Fitting a minibinder to the charged surface of a TetR regulator

How does a small protein hold on to a surface that water already serves well? This site on a TetR transcriptional regulator from Burkholderiales mixes basic side chains with an aspartate, a tyrosine, a valine and stretches of loop. Covering polar groups strips away their water, so a binder has to offer something in return.

The target sequence is: MARPRTFDEDVVIARAAEVFGRIGYNACSVDDLVEATALHRGSLYKAFGSKRGLFERVLDQALVGEWYRDPAVLDLLITALRELAPTDLPIAARCRDALQAYGEHAAELLGARLLDHLPTHDSNKE

The starting minibinder, 65 residues long, is: FVHRLNARLRYIYIVVVDYYLRHGPGEDAPLVREFFEAAKNGNREQAEDEGDDLLHRIRRAEAAQ

In silico complex, binder last:
Amino acid sequence: MARPRTFDEDVVIARAAEVFGRIGYNACSVDDLVEATALHRGSLYKAFGSKRGLFERVLDQALVGEWYRDPAVLDLLITALRELAPTDLPIAARCRDALQAYGEHAAELLGARLLDHLPTHDSNKE
Amino acid sequence: FVHRLNARLRYIYIVVVDYYLRHGPGEDAPLVREFFEAAKNGNREQAEDEGDDLLHRIRRAEAAQ
Repeated sequence: MARPRTFDEDVVIARAAEVFGRIGYNACSVDDLVEATALHRGSLYKAFGSKRGLFERVLDQALVGEWYRDPAVLDLLITALRELAPTDLPIAARCRDALQAYGEHAAELLGARLLDHLPTHDSNKE
Repeated sequence: FVHRLNARLRYIYIVVVDYYLRHGPGEDAPLVREFFEAAKNGNREQAEDEGDDLLHRIRRAEAAQ
């Protein structure tokens, strides 16, 4: 078995994004992140500073290109808006910048994503 | 250092101390140590992260009783 390789931060950030999007920010423990990313707890703090620092990197990586087309990114943005933005000015500013860049229908975009979580009937309609 | 903790960390500190004095830290000992070190050294965000993890572990332990 070869020695452990240096872990790619982009892959770690992507795995963390999946966990944050699925269970939310506050409900997500650092234990959850250690398990999902395969990083030791100390390595996570050294690389990202904190759970909040990791989430900032998650947002930075997610809010690029045509981010609004990715449901997973919409879920992350909703998480940030609900759980962090009310008391975290830098996170709020990042959310605001992305939504302002999207334009005047940003609320409808997020609202539609929230409603997509509702159970639906079989899709027999055409 | 306790007097320098914000209200959230002070609450966590009291809960963590009370629980682990009564039950012993067991498998949580490394995380308890890291929490106190972060709090003592003024690493607020790390202390909050580790404190929250300890609260989750305490809640799970109490629910299993």

All structures here are computed, and every effect on binding is a prediction drawn from them rather than a measurement.

At the start, the binder touches the target mainly through helix 3, using E45, Q46, D49, E50, D53 and R57. Each variant is built on and compared with the best design so far, called the reference.

The first variant combines L31K and E34A, and its predicted affinity goes down. In the reference, both helix 2 residues just graze the target's R41. A lysine there might repel the arginine, but the variant cannot be placed reliably on the target, and either mutation could be responsible. Neither is kept.

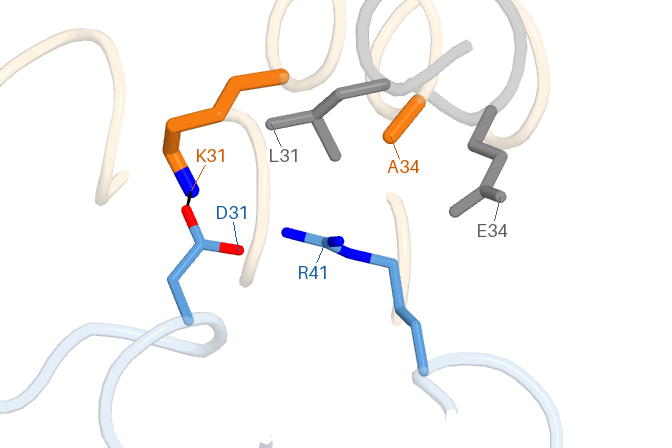
L31K and E34A near target D31 and R41, with old side chains in gray, new ones in orange and target residues in blue. Only one of the repeated predictions is pictured each time, with dashes for its possible hydrogen bonds; the text counts only contacts that most of the models share.

Once N43Q and Q46I are introduced, the modeled interaction weakens sharply. Binder N43 sits in a loop with no lasting target contact, while Q46 rests against the target's Y45. That makes Q46I the likelier culprit, although there is no trustworthy bound structure to check. The starting design remains the reference.

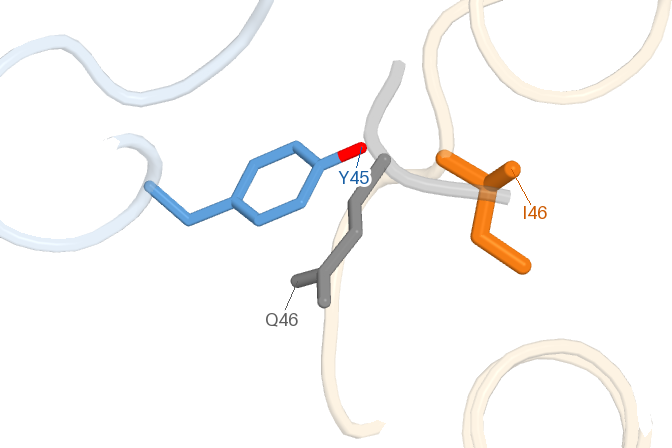
Q46I beside target Y45, with the variant laid onto the earlier design's pose.

Should E34M and H56R be made, recognition of the target is predicted to improve greatly. Where the binder's glutamate only brushed target R41, methionine lies against both R41 and Y45. On helix 3, a histidine that hardly reached the target becomes an arginine that hydrogen bonds to the backbone of target N26 and leans on S29, despite the positive K51 nearby. Flexible nonpolar packing and a longer hydrogen bond donor could both help. The pair is carried forward as the new reference.

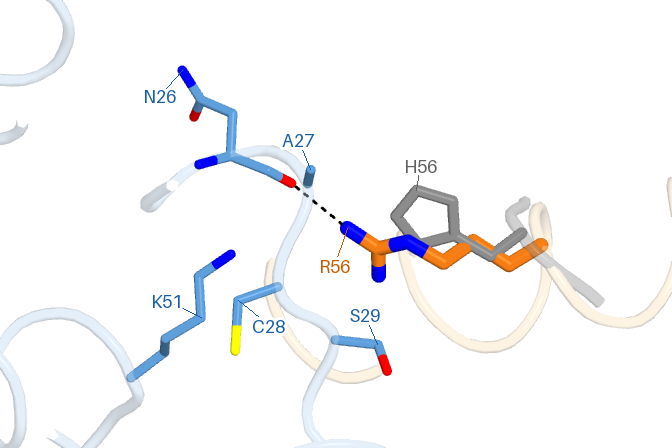
H56R with target N26, A27, C28, S29 and K51.

Binding is next evaluated for E45F with R56K, which is predicted to hurt it badly. On helix 3, phenylalanine still touches the target's R52 but gives up glutamate's hydrogen bond and packing with S50. The lysine bonds to the backbone of target N26 and A27, yet loses arginine's contact with S29. Either loss may matter, and both mutations are dropped.

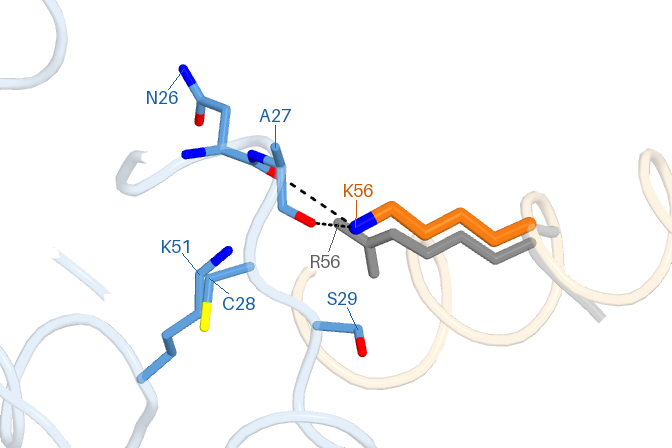
R56K with target N26, A27, C28, S29 and K51.

The A38F variant is compared with the reference, and its predicted binding is judged better. This helix 2 alanine had no consistent contact, whereas phenylalanine reaches the target's Y45, plausibly covering more of its ring. Nearby, binder Q46 gains packing and a backbone hydrogen bond with target G49, while binder E45 loses its packing against target S50. A38F joins the reference.

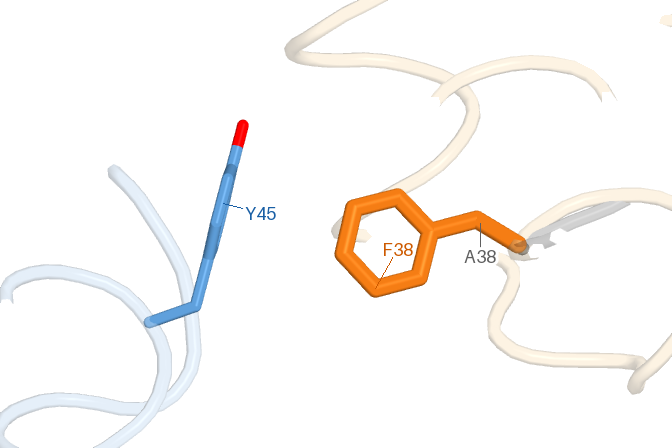
A38F beside target Y45.

What M34L and D53I do to predicted binding is weaken it severely. In the reference, binder D53 nestles against target S29 and V30, accepts hydrogen bonds from the backbone of V30 and D31, and forms a salt bridge with R41. Isoleucine can make none of those polar bonds, and leucine may fit target R41 and Y45 less well than methionine. No dependable complex emerges, and the pair is discarded.

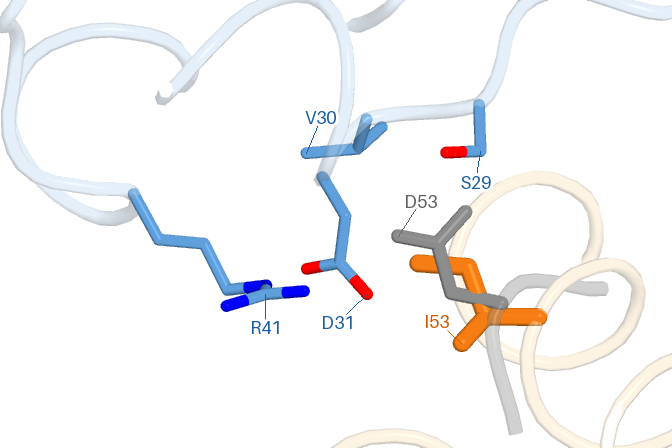
D53I among target S29, V30, D31 and R41.

Predicted affinity for the E50W variant goes far down. The binder's E50, on helix 3, pairs with the charge of target R41 while touching and hydrogen bonding to Y45. Tryptophan removes the charge and adds considerable bulk. Either could disrupt this arrangement, though the variant's placement is uncertain. E50 stays.

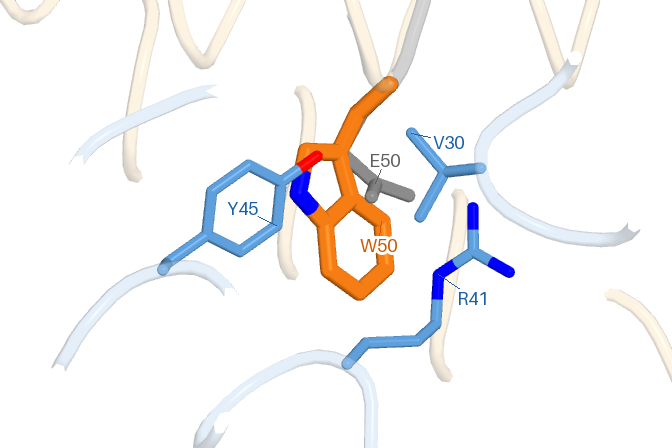
E50W laid onto the earlier design's pose, with target V30, R41 and Y45.

Once E50D and R56P are introduced, the computed interaction becomes much weaker, with no reliable bound arrangement. Aspartate shortens the acid that spans target R41 and Y45. Proline cannot donate arginine's hydrogen bond to target N26, and it tends to distort helices. This variant cannot separate those effects, and the reference stands.

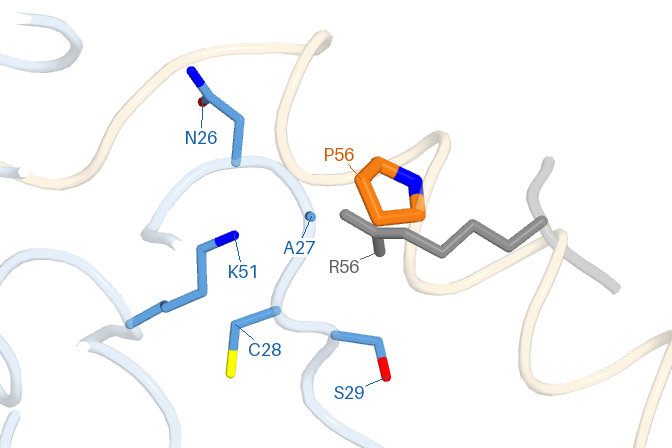
R56P laid onto the earlier design's pose, with target N26, A27, C28, S29 and K51.

Should D53E be made, recognition of the target is expected to deteriorate greatly. The charge is unchanged, but the side chain is one carbon longer. The new contacts cannot be read with confidence, but aspartate's length probably matters for meeting the backbone of target V30 and D31 while also reaching R41. The mutation is set aside.

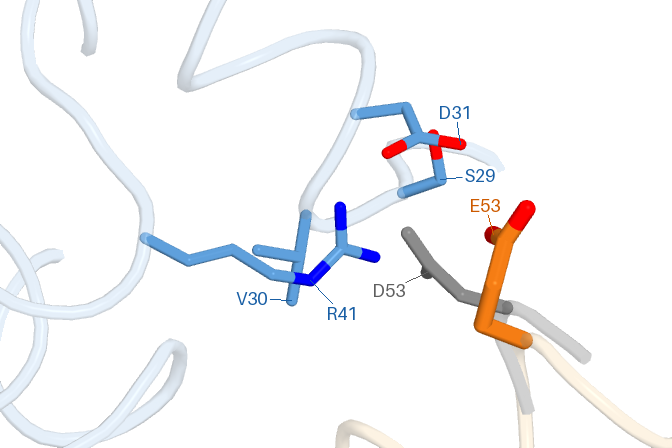
D53E among target S29, V30, D31 and R41.

Binding is evaluated for D53Q, which does heavy damage in the prediction. Glutamine touches the target's D31 and hydrogen bonds to its side chain and backbone, but the contacts with S29 and V30 and the salt bridge to R41 disappear. Relieving the repulsion between two neighboring acids apparently does not repay those losses, even with extra contacts from binder E50 and R56. The reference keeps D53.

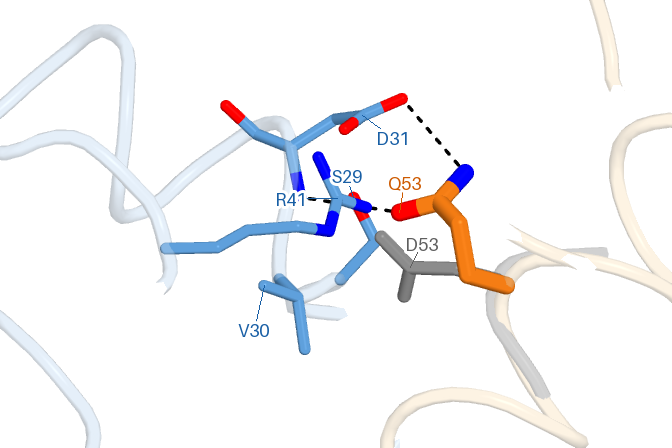
D53Q among target S29, V30, D31 and R41.

The variant with Q46R and D53S is set against the reference, and its modeled binding is judged far worse. Arginine hydrogen bonds to the backbone of target Y45 and G49, though it loses glutamine's packing on G49. Serine bonds to target R41 and the V30 backbone, but lacks the salt bridge and the bond to D31. Losing the aspartate is a plausible cause, although Q46R may contribute. Neither is retained.

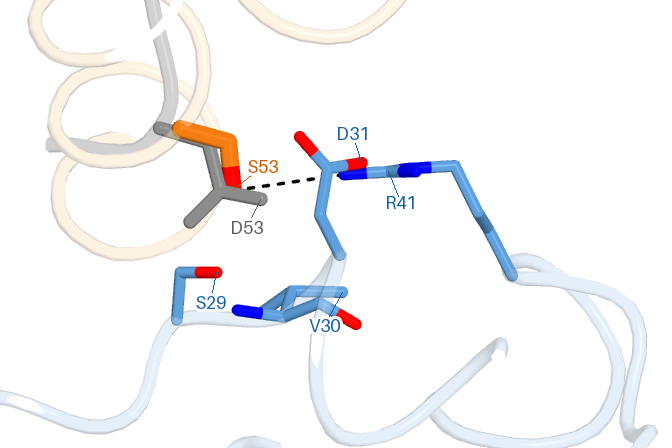
D53S among target S29, V30, D31 and R41.

What D49V does to predicted binding is weaken it drastically. On helix 3, the binder's D49 tucks against target V30, Y45 and K51 and accepts a hydrogen bond from the K51 backbone. Valine might suit the nonpolar neighbors, but its side chain cannot satisfy a backbone NH. That explanation is tentative because the variant has no well-defined bound position. D49 stays.

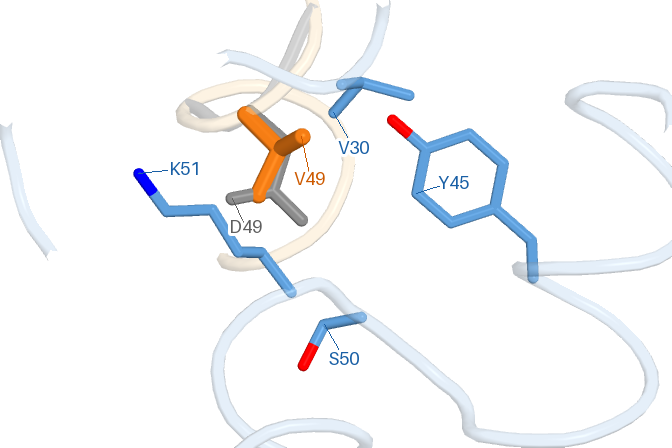
D49V laid onto the earlier design's pose, with target V30, Y45, S50 and K51.

Predicted affinity for E50D alone goes down steeply, so this mutation is damaging even without the proline that accompanied it earlier. No convincing complex is available, but the shorter acid presumably struggles to reach both R41 and Y45 on the target. The reference is unchanged.

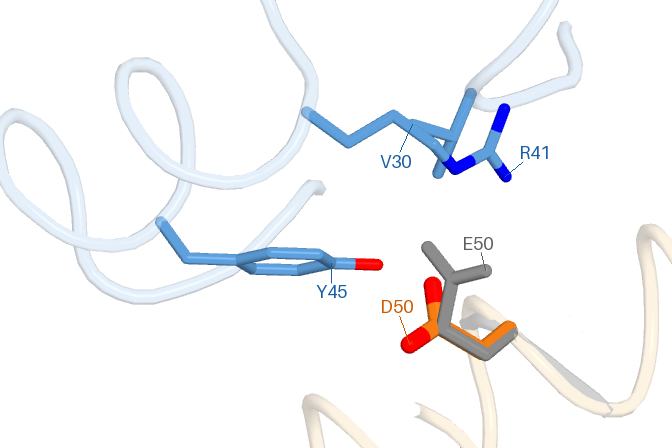
E50D laid onto the earlier design's pose, with target V30, R41 and Y45.

Once N6P is introduced, the modeled interaction persists essentially unaltered. Neither residue makes a sustained target contact from this binder loop, and loops often accommodate proline more easily than helices do. The mutation is not carried forward.

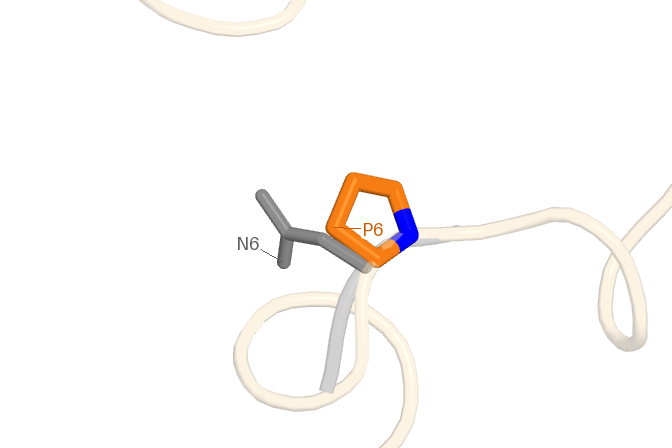
N6P, with no target residue close enough to be drawn.

Should L31A and Q46M be made, predicted recognition deteriorates sharply. Binder L31 rests on target R41 in the reference, and alanine loses that contact. Methionine preserves glutamine's packing against target Y45 and G49 but not its hydrogen bond to the G49 backbone. Binder M34 also slips off target Y45. These losses may add up, and both mutations are dropped.

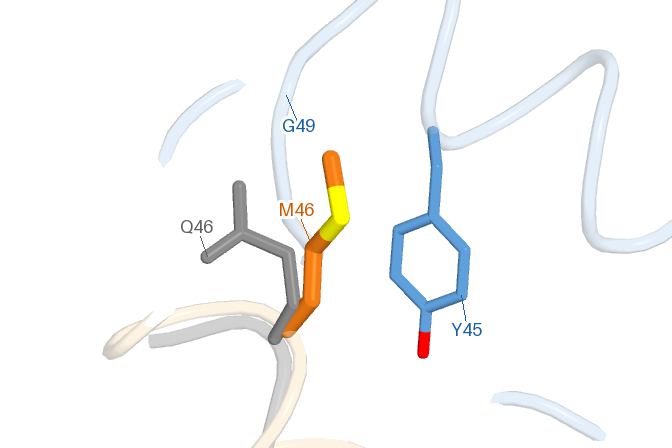
Q46M beside target Y45 and G49.

Binding is evaluated for L31M with R57K, which is predicted to hurt it. Methionine lies against target R41 as leucine did. Lysine keeps the salt bridge to target D31 and no longer sits close to the like charge of R41. The contacts do not explain the decline, and the reference stands.

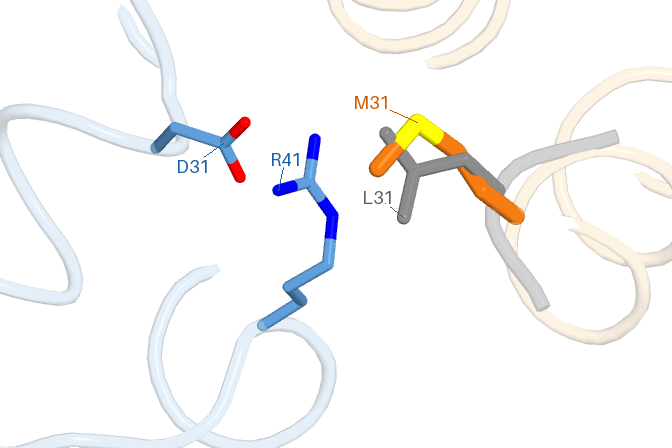
L31M near target D31 and R41.

The variant with I14Y and L21G is compared with the reference, and its predicted binding is judged better. Both positions are on helix 1, and neither has a steady hold on the target before or after. An indirect effect on the binder's fold is possible, but the contacts offer no explanation. Both mutations are kept.

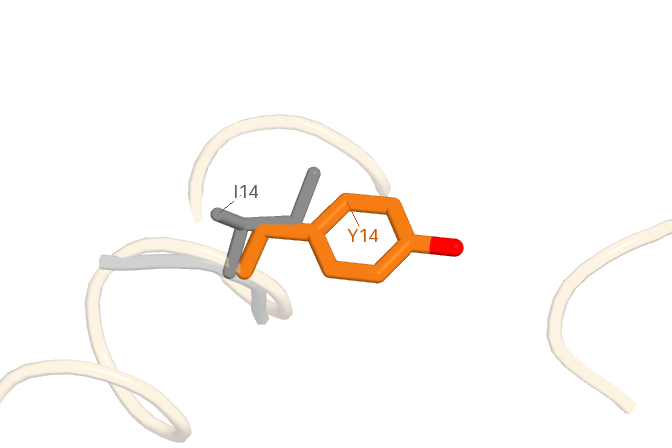
I14Y, with no target residue close enough to be drawn.

The best design overall carries I14Y, L21G, E34M, A38F and H56R. It has a confidently modeled interface and is predicted to bind far better than the start.

Its sequence is: FVHRLNARLRYIYYVVVDYYGRHGPGEDAPLVRMFFEFAKNGNREQAEDEGDDLLRRIRRAEAAQ

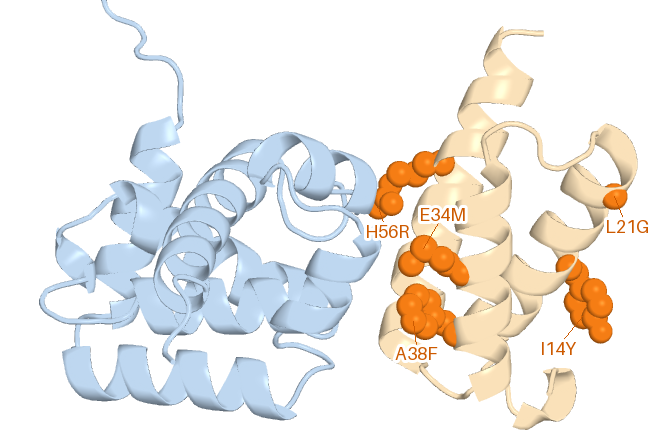
The whole final complex, with the target in pale blue, the binder in pale orange and side chains that differ from the start as orange spheres.

For this target, the predictions favor a core of acids on binder helix 3: aspartate at 49 for the backbone of target K51, glutamate at 50 for target R41 and Y45, and aspartate at 53 for target R41 and the backbone of V30 and D31. Length appears to matter along with charge, since exchanging one acid for the other at binder position 50 or 53 is very costly.

Around that core, they favor nonpolar cover from binder L31, M34 and F38 over the target's R41 and Y45, together with polar links from binder E45, Q46, R56 and R57. Of these, only F38 is supported by a single mutation, so the other preferences are less certain. The changes to avoid are those that resize or neutralize the central acids, or that trade a hydrogen bond to the target's backbone for nonpolar bulk.